Target, a phosphoserine phosphatase from unclassified Alphaproteobacteria: MVADMDSTIIENECIDELADAIGVGDVVADITERAMRGELEFDAALRERVNLLTGMSEGDLQQVFDDRIRLTNGAREFVQTLSANGVTCVLVSGGFTFFTSRVAEAVGFKANHANILEIVDGTLTGKVVEPILGADAKVQTMRKYMADLGIEADEVVAIGDGANDIPMLKAAGTGIAFCPKPIAAAAADHVIEKRDLREALYILGYSDADIVS

Starting antibody Fv, heavy chain (HC) and light chain (LC): VH: DVQLQESGPSLVKPSQTLSLTCSVTGDSVSNDAWSWIRKFPGNRLEYMGFVSRYISPNYNPSLKSRISITRDTSKNQYYLDLNSVTTEDTATYYCANLNLGYWGQGTLVTVSA VL: DIVLTQSPATLSVTPGNSVSLSCRASQSVVILLHWYQQKSHESPRLLIKYASKLESGIPSRFSGSGSGTDFTLSINSVETEDFGMYFCQQYFGLKVTFGGGTKLEIK

The predicted pose of the binder on its target:
């Protein structure tokens, strides 16, 4: 099982939460809009947005995580039930390992993959550690685990919410769109409208009695 | 409407601590960043620092050894303490929310023997 | 620290003419630059946010442009009420600094 973090396993978009905490949310939103209009490439947009976070300390990042980041309802149950049934659960994100590592530990993912914020002397430099994980990184990570585990696409579940998840959702044998944007909903095998990840377990054939609490 | 009002002494002796209060109405000091800025004779503005909910207090490095900015959410106030003042600290002091563009009216503080 | 250099220090203008005020940053501040007006005995008034975003209630004769290190505040057809001090302010890296100001005065 491969899952997107932002707006799927957690209720939040981490870069937006960081930007809002330091009063640059409007500027970050403008960069995102320019990228959606095709005026910026994915990597360039990521670099510009991370540059605006320059000067935040590790303690500031931790405080934003503790105060603002919320697990989606049923996230622990979803991942732990699959893990108890022998499913390898991997967290993938276009966001940052500072957050994905903490979310993965809290929920019970086996591994996490994301971009790395450069930190020097406990402070963000405003740079991403190269190379940047690009738009296709989620599907590439999924295929790597398929090869390592010796499984085919029909043994893979992917879950996400947005346009950047579409390649992953289509490549998996079972693609689940979680409270998705319309374009991601159209691309998925299943759509969940309720913000509860236990709904994904019901789609996969688990009952309430099977759910690990 | 957000309103900010500075209060405190208008005269402080050298080597003493300058202490000012900003009273906020129309918004909570537990939200956003709340700053102190001063204007010297000759119209030079200097950022002093801010206090915020989500990040550590941020201070101008030139003042870092002498400044403390704190808040009391129950009174909806935040405070400036500037230690070991000299005549060079004579200025008009403003409290402000720089993100929203709200400023107090300012209070002139004279440091003189 | 990021130094903001405003030029000219003083600008004399006849009402009705247009002017441009410069603010140069010692390193890129992206668009995290704001413009303030301060008249005698008044608090600073925010005019322009994020280099070019005109604040509500500010006359349309004010405009801002620039990004990175070079920024300009423009006033088309200066009115007598526009005379006073103008400051730029930046917020990059959680380090707030102000420019030295430009005095706009009647010629």
């Amino acid at each position: 099982m491969v899952a997107d973090m932002d707006s799927t396993i957690i209720e939040n978009e981490c870069i937006d939460e960081l930007a809002d905490a330091i009063g640059v949310g409007d500027v970050v939103a403008d960069i995102t809009e320019r990228a959606m209009r095709g005026e910026l490439e994915f990597d360039a947009a990521l670099r510009e947005r991370v540059n605006l976070l320059t000067g935040m300390s590790e303690g500031d990042l931790q405080q934003v995580f503790d105060d603002r980041i919320r697990l989606t309802n049923g996230a622990r149950e979803f991942v732990q039930t699959l893990s108890a049934n022998g499913v390898t659960c991997v967290l993938v994100s276009g966001g940052f390992t500072f957050f994905t590592s903490r979310v993965a530990e809290a929920v019970g993912f086996k591994a996490n993959h994301a971009n790395i914020l450069e930190i020097v002397d406990g402070t963000l430099t405003g740079k991403v550690v190269e190379p940047i994980l690009g738009a296709d990184a989620k599907v590439q990570t999924m295929r790597k685990y398929m090869a390592d585990l010796g499984i085919e696409a029909d043994e893979v579940v992917a879950i996400g919410d947005g346009a950047n998840d579409i390649p992953m959702l289509k490549a998996a044998g079972t693609g689940i769109a979680f409270c998705p944007k319309p374009i991601a909903a159209a691309a998925a095998d299943h759509v969940i409208e309720k913000r509860d990840l236990r709904e994904a377990l019901y789609i996969l054939g688990y009952s309430d009695a099977d759910i690990v609490s | 409407d957000v309103q900010l009002q500075e209060s405190g002494p208008s005269l402080v002796k050298p080597s003493q601590t300058l202490s000012l209060t900003c009273s906020v109405t129309g918004d909570s000091v537990s939200n956003d960043a709340w700053s102190w800025i001063r204007k010297f004779p000759g119209n030079r503005l200097e950022y002093m620092g801010f206090v915020s909910r989500y990040i550590s207090p941020n201070y101008n490095p030139s003042l870092k050894s002498r400044i403390s900015i704190t808040r009391d959410t129950s009174k909806n106030q935040y405070y400036l303490d500037l230690n070991s003042v000299t005549t060079e600290d004579t200025a008009t002091y403003y409290c402000a929310n720089l993100n929203l563009g709200y400023w107090g009216q300012g209070t002139l503080v004279t440091v003189s023997a | 620290d990021i130094v903001l250099t405003q030029s000219p220090a003083t600008l004399s203008v006849t009402p009705g003419n247009s002017v441009s005020l410069s603010c140069r940053a010692s390193q890129s501040v992206v668009i995290l630059l704001h413009w303030y007006q301060q008249k005698s005995h008044e608090s600073p008034r925010l005019l322009i946010k994020y280099a070019s975003k005109l604040e509500s209630g500010i006359p349309s004769r004010f405009s801002g442009s620039g990004s990175g290190t070079d920024f300009t505040l423009s006033i088309n057809s200066v009115e007598t009420e526009d005379f006073g001090m103008y400051f730029c302010q930046q917020y990059f890296g959680l380090k707030v600094t102000f420019g030295g100001g430009t005095k706009l005065e009647i010629k």

The site spans target helix residues around Ile22, Leu52 and Asp60 to Arg68, with adjoining loops. HC CDR-H2 lies against Ala21, Ile22, Asp60, Asp67 and Arg68, while the LC loops cover a largely hydrophobic patch including Val24, Val27, Leu52 and Met56. Numbering is sequential along each chain.

All structures and binding effects here are computed and still await experimental testing. Each mutant is built from and compared with the reference, the best design so far.

## HC 54 and LC 92

Which direction does binding move with HC Y54Q and LC F92R?

Prediction: Sharply downward. HC Tyr54 rests against target Ala21, Asp67 and Arg68, and LC Phe92 against Asn51 and Thr54. With both rings replaced by flexible polar chains, no reliable complex emerges, perhaps for lack of their broad surfaces.

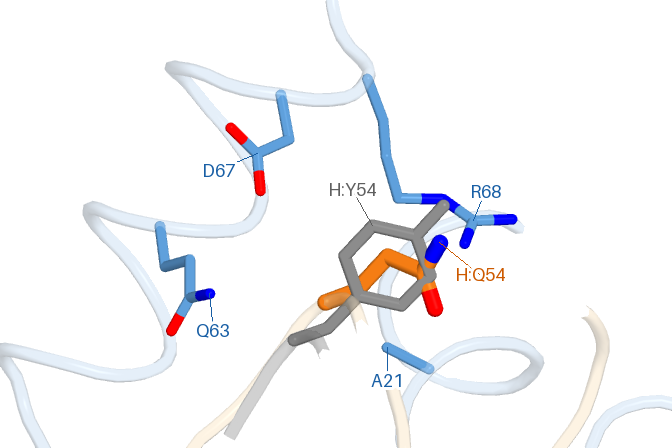
HC Y54Q near target Ala21, Asp67 and Arg68, with the old side chain gray, the new orange and the target blue. The close-ups each come from a single predicted structure, whose polar contacts are dashed; a bond that most other predictions lack is treated as absent in the text.

## HC 54, LC 32 and 91

Before I order HC Y54T and LC L32I/Y91Q, do they hurt binding?

Prediction: Yes, binding suffers. HC Thr54 reaches target Val64 and hydrogen-bonds to Arg68 but gives up Asp67. LC Ile32 loses Val24, HC Ile55 loses Ile22, and LC 91 only grazes Ile22 either way. The lost packing may outweigh the new bond.

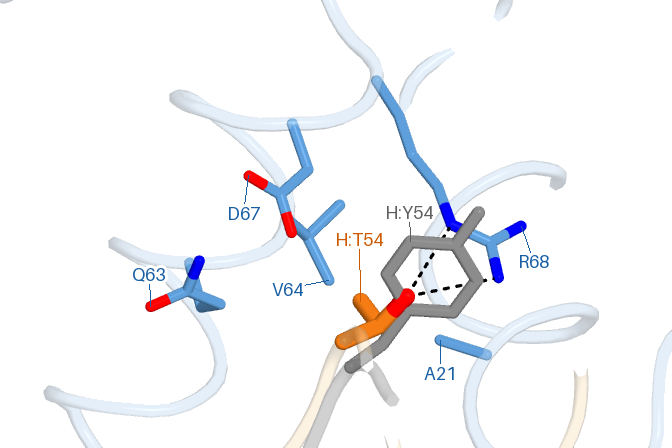
HC Y54T beside target Ala21, Val64, Asp67 and Arg68.

## HC 33 and 99, LC 30

Is the HC A33F/N99Q and LC V30M mutant better, worse or the same?

Prediction: Better, and it becomes the reference. In CDR-H1, Phe33 covers target Ala21, Ile22 and Gly23, where alanine made no lasting contact. LC Met30 keeps Leu52 and adds Asn51, while HC Gln99 brushes Ile22 and Gly23. Added nonpolar surface plausibly helps, though no single substitution can claim the gain.

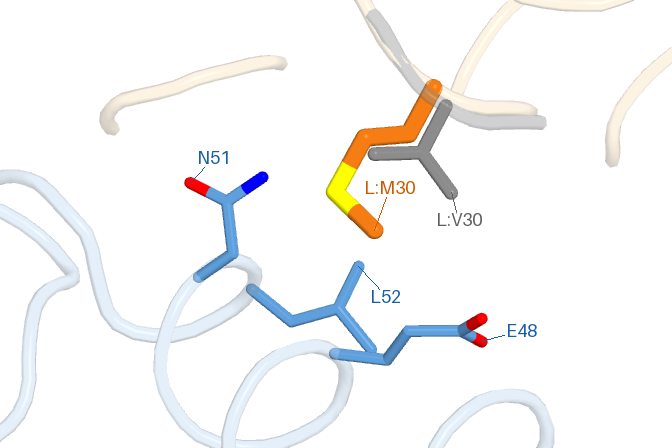
LC V30M beside target Glu48, Asn51 and Leu52.

## LC 92

With LC F92W, does the binder become less sticky?

Prediction: Yes, less sticky. This CDR-L3 ring still meets target Asn51 and Thr54, and tryptophan adds a hydrogen bond to Asn51. HC Ser56 also gains one to Asp60. These contacts leave the decline unexplained.

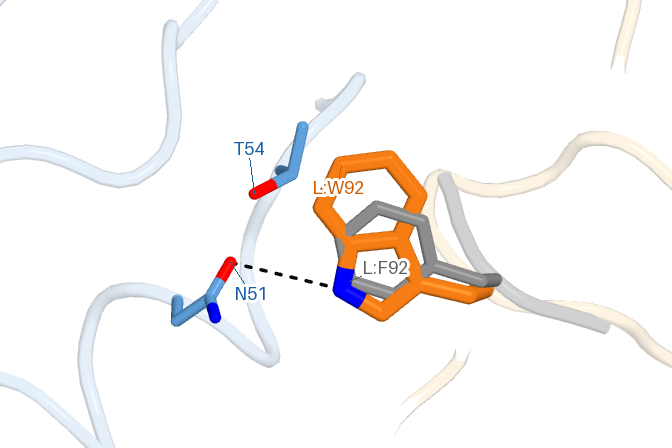
LC F92W beside target Asn51 and Thr54.

## HC 99

Which way does binding move with HC Q99Y?

Prediction: Steeply downward. Gln99, in CDR-H3, only skims target Ile22 and Gly23. Tyrosine yields no dependable pose, suggesting too little room for a rigid ring.

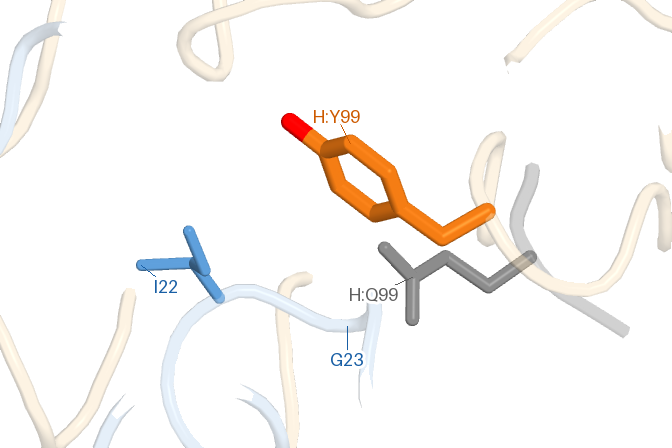
HC Q99Y overlaid on the reference pose, near target Ile22 and Gly23.

## HC 33 and LC 94

Would HC F33V with LC L94S hurt binding?

Prediction: Yes, badly. HC Phe33 covers target Ala21 to Gly23, and LC Leu94 sits against Ile22, Gly55 and Met56. Shrinking both probably strips hydrophobic cover from around Ile22, and the binding position becomes uncertain.

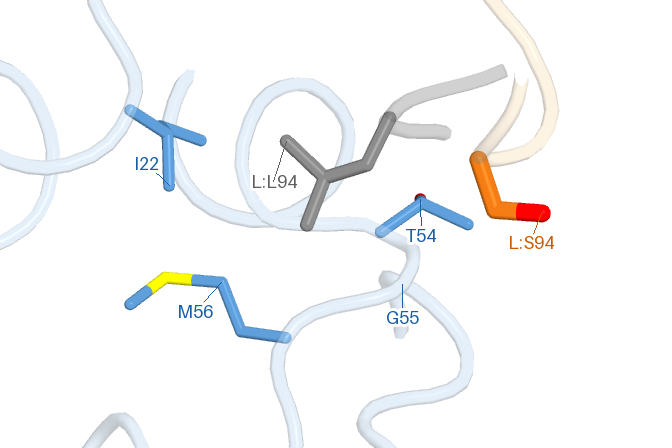
LC L94S overlaid on the reference pose, near target Ile22, Gly55 and Met56.

## HC 52 and LC 95

Is the HC S52A and LC K95Q mutant better, worse or the same?

Prediction: Better, so both substitutions carry forward. Neither position holds a steady target contact before or after. Removing a hydroxyl and a positive charge might act indirectly on CDR-H2 and CDR-L3, but contacts offer no explanation.

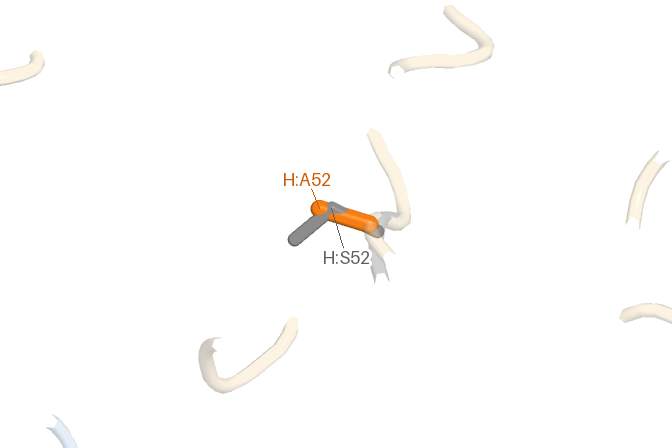
HC S52A, with no target residue close enough to draw.

## HC 56, LC 91 and 93

With HC S56R and LC Y91I/G93T, does the binder lose stickiness?

Prediction: Yes, a great deal. In the reference, the HC Ser56 backbone hydrogen-bonds to target Asp60. LC Tyr91 now bonds to the Ile22 backbone and leans on Ile22 and Val24, while LC Gly93 grazes Thr54 and Gly55. The mutant has no convincing pose; losing the tyrosine hydroxyl or crowding the glycine site could contribute.

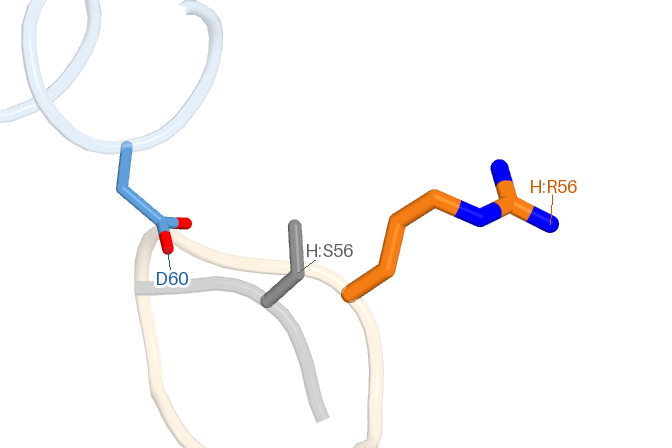
HC S56R overlaid on the reference pose, near target Asp60.

## LC 30, 31 and 32

Which direction does binding move with LC M30E/I31R/L32F?

Prediction: Far downward. These CDR-L1 residues normally cover target Val24, Val27, Glu48, Asn51 and Leu52. No trustworthy complex forms, possibly because charges and a bulkier ring suit this greasy patch poorly, and Glu30 would approach target Glu48.

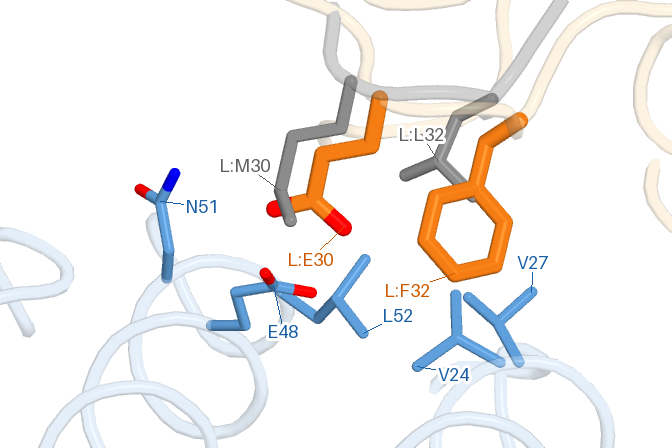
LC M30E/L32F overlaid on the reference pose, near target Val24, Glu48 and Leu52.

## LC 32, 50 and 91

Before LC L32S/Y50A/Y91L goes on order, does it hurt binding?

Prediction: Yes, severely. LC Leu32 contacts target Val24 and Leu52. LC Tyr50 lies on Val27 and hydrogen-bonds to the Gly23 backbone, as LC Tyr91 does to that of Ile22. The replacements are smaller and lack both tyrosine hydroxyls, which may be why no pose settles.

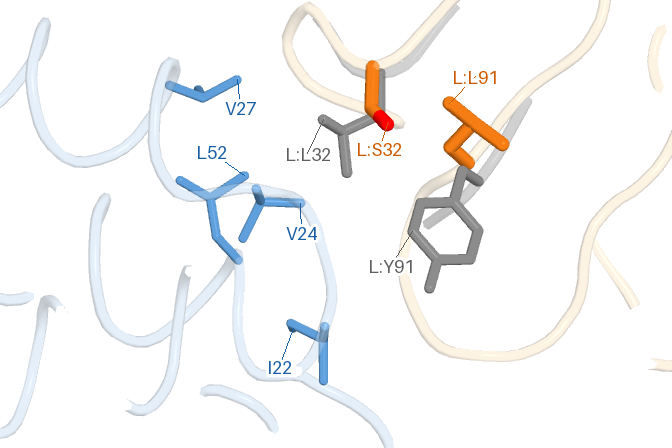
LC L32S/Y91L overlaid on the reference pose, near target Ile22, Val24 and Leu52.

## HC 54 and 56

Is HC Y54F/S56W better, worse or the same?

Prediction: Much worse, with the antibody docking differently. HC Phe54 leaves Ala21, Asp67 and a hydrogen bond with Arg68 for target Ile31, Leu40, Ala44, Ala45 and Glu48. HC Trp56 holds no lasting contact, so the Asp60 bond is gone. The missing hydroxyl, the added bulk or both could be responsible.

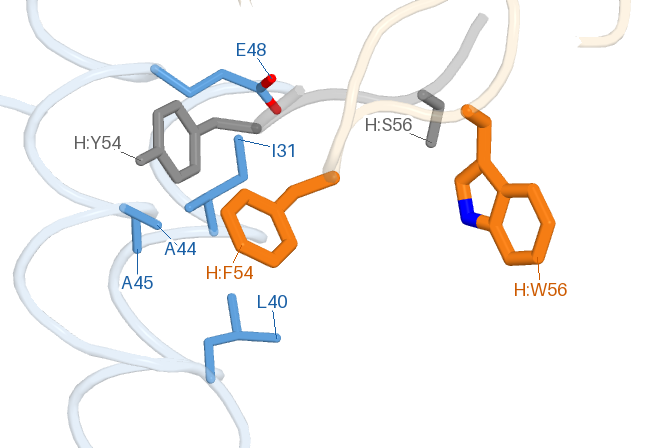
HC Y54F/S56W near target Ile31, Leu40 and Glu48, with the old binder overlaid on the new pose.

## LC 31 and 94

With LC I31Y/L94Q, does the binder become less sticky?

Prediction: No, about equally sticky, and the reference stays. LC Tyr31 keeps target Val27 and adds a hydrogen bond to Glu48; LC Gln94 retains leucine's partners. LC Tyr50 trades its Gly23 bond for one to Asp26, and LC Leu32 loses Val24. Gains and losses seem to cancel.

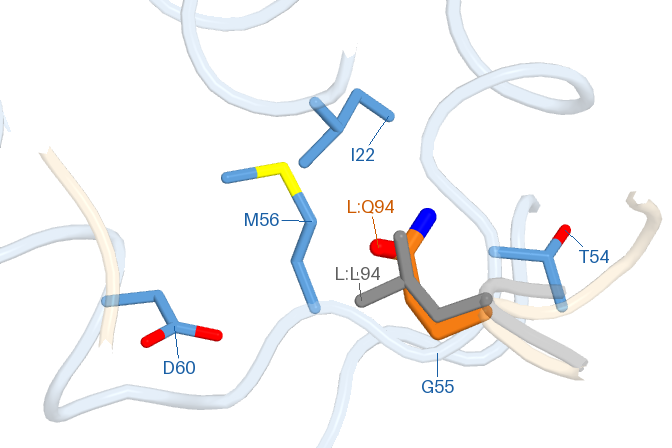
LC L94Q beside target Ile22, Gly55 and Met56.

## LC 94

Which way does binding move with LC L94Y?

Prediction: Downward. Tyrosine meets the same target Ile22, Gly55 and Met56 as leucine, so the contacts do not reveal why. A large flat ring may fit less comfortably.

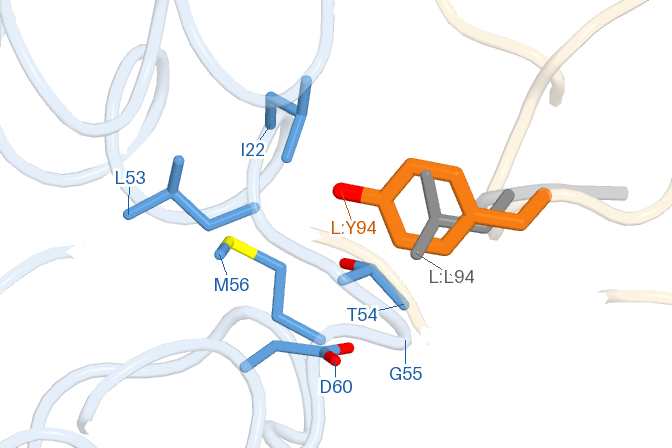
LC L94Y beside target Ile22, Gly55 and Met56.

## LC 31, 50 and 94

Would ordering LC I31N/Y50D/L94H cost me binding?

Prediction: Yes, heavily, and no credible pose remains. LC Ile31 and Tyr50 both cover target Val27, and LC Leu94 meets Ile22 and Met56. Polar replacements probably match these nonpolar partners poorly, and Asp50 might repel target Asp26.

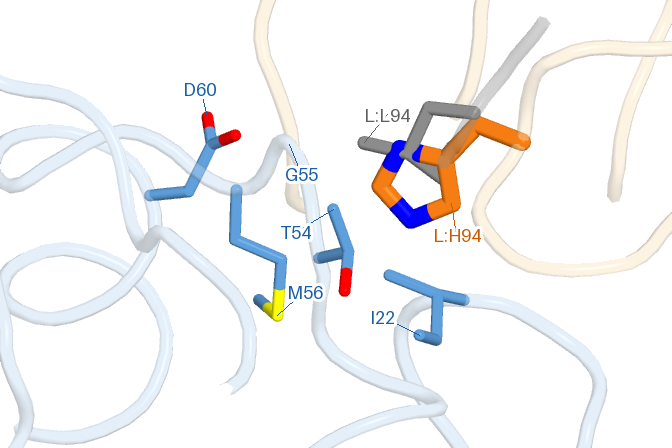
LC L94H near target Ile22, Gly55 and Met56.

## LC 55

Is LC E55M better, worse or the same?

Prediction: Better, making it the new reference. Neither residue at this CDR-L2 position steadily touches the target. Dropping a negative charge may ease the approach to an acidic surface, but that is conjecture.

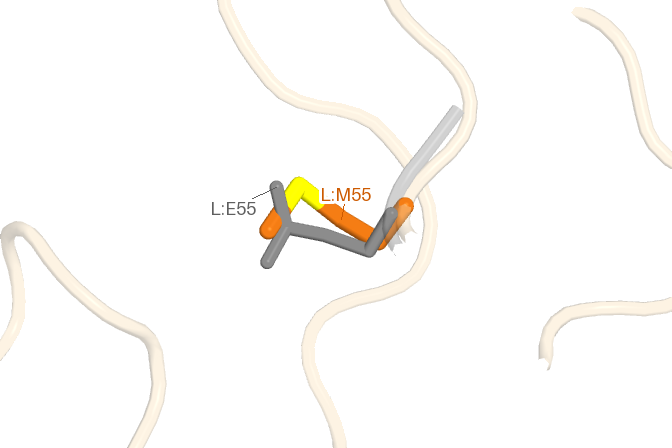
LC E55M, with no target residue close enough to draw.

## LC 91

With LC Y91P, does the binder become less sticky?

Prediction: Yes, less sticky. Proline loses both the hydrogen bond to the target Ile22 backbone and the packing on Val24. LC Leu94 also slips off Gly55 and Met56, suggesting that Tyr91 helps position CDR-L3.

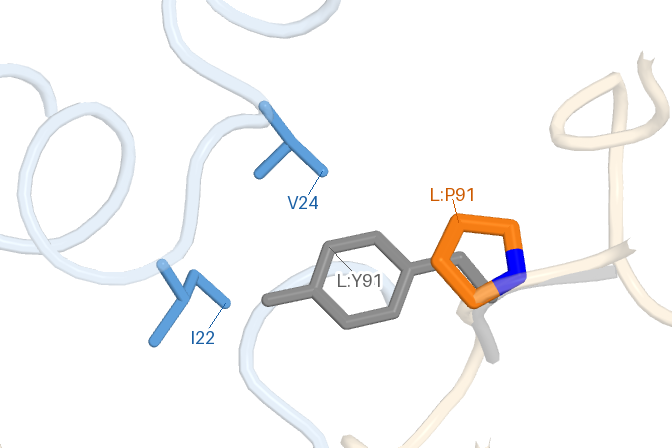
LC Y91P near target Ile22 and Val24.

## The resulting design

The best design carries HC A33F/S52A/N99Q and LC V30M/E55M/K95Q. It has a confidently modelled interface and is predicted to bind far better than the start.

Final sequence: VH: DVQLQESGPSLVKPSQTLSLTCSVTGDSVSNDFWSWIRKFPGNRLEYMGFVARYISPNYNPSLKSRISITRDTSKNQYYLDLNSVTTEDTATYYCANLQLGYWGQGTLVTVSA VL: DIVLTQSPATLSVTPGNSVSLSCRASQSVMILLHWYQQKSHESPRLLIKYASKLMSGIPSRFSGSGSGTDFTLSINSVETEDFGMYFCQQYFGLQVTFGGGTKLEIK

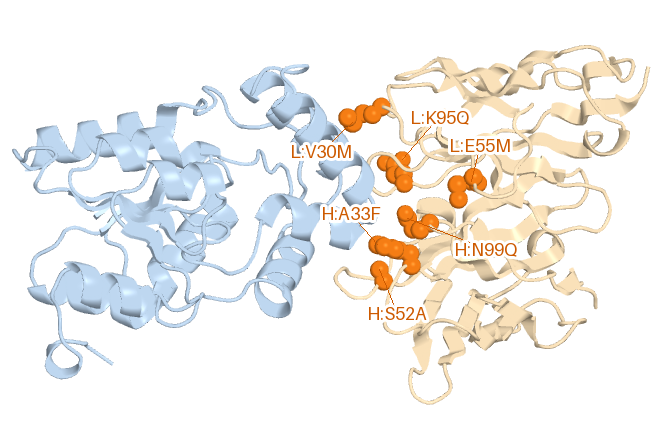
The final complex, with the target pale blue, the binder pale orange and the changed side chains as orange spheres.

## What this target wants

The predictions favor close packing around target Ile22, supplied by HC Phe33 and Ile55 and LC Leu94, with LC Tyr91 hydrogen-bonding to its backbone. They favor nonpolar LC Met30, Ile31 and Leu32, together with Tyr50, over target Val24, Val27 and Leu52, and LC Phe92 against Asn51 and Thr54. HC Tyr54 lies along Ala21, Asp67 and Arg68, and small HC Ser56 offers its backbone to Asp60. Several of these preferences rest on grouped substitutions and are less certain individually. Outside the contact area, methionine is favored over glutamate at LC 55, as is HC Ala52 paired with LC Gln95.

The clearest things to avoid are tryptophan at LC 92, tyrosine at LC 94 or HC 99, and proline at LC 91. Combinations that shrink the packing residues or put charges in their place also fare poorly, and an extra hydrogen bond does not guarantee better predicted binding.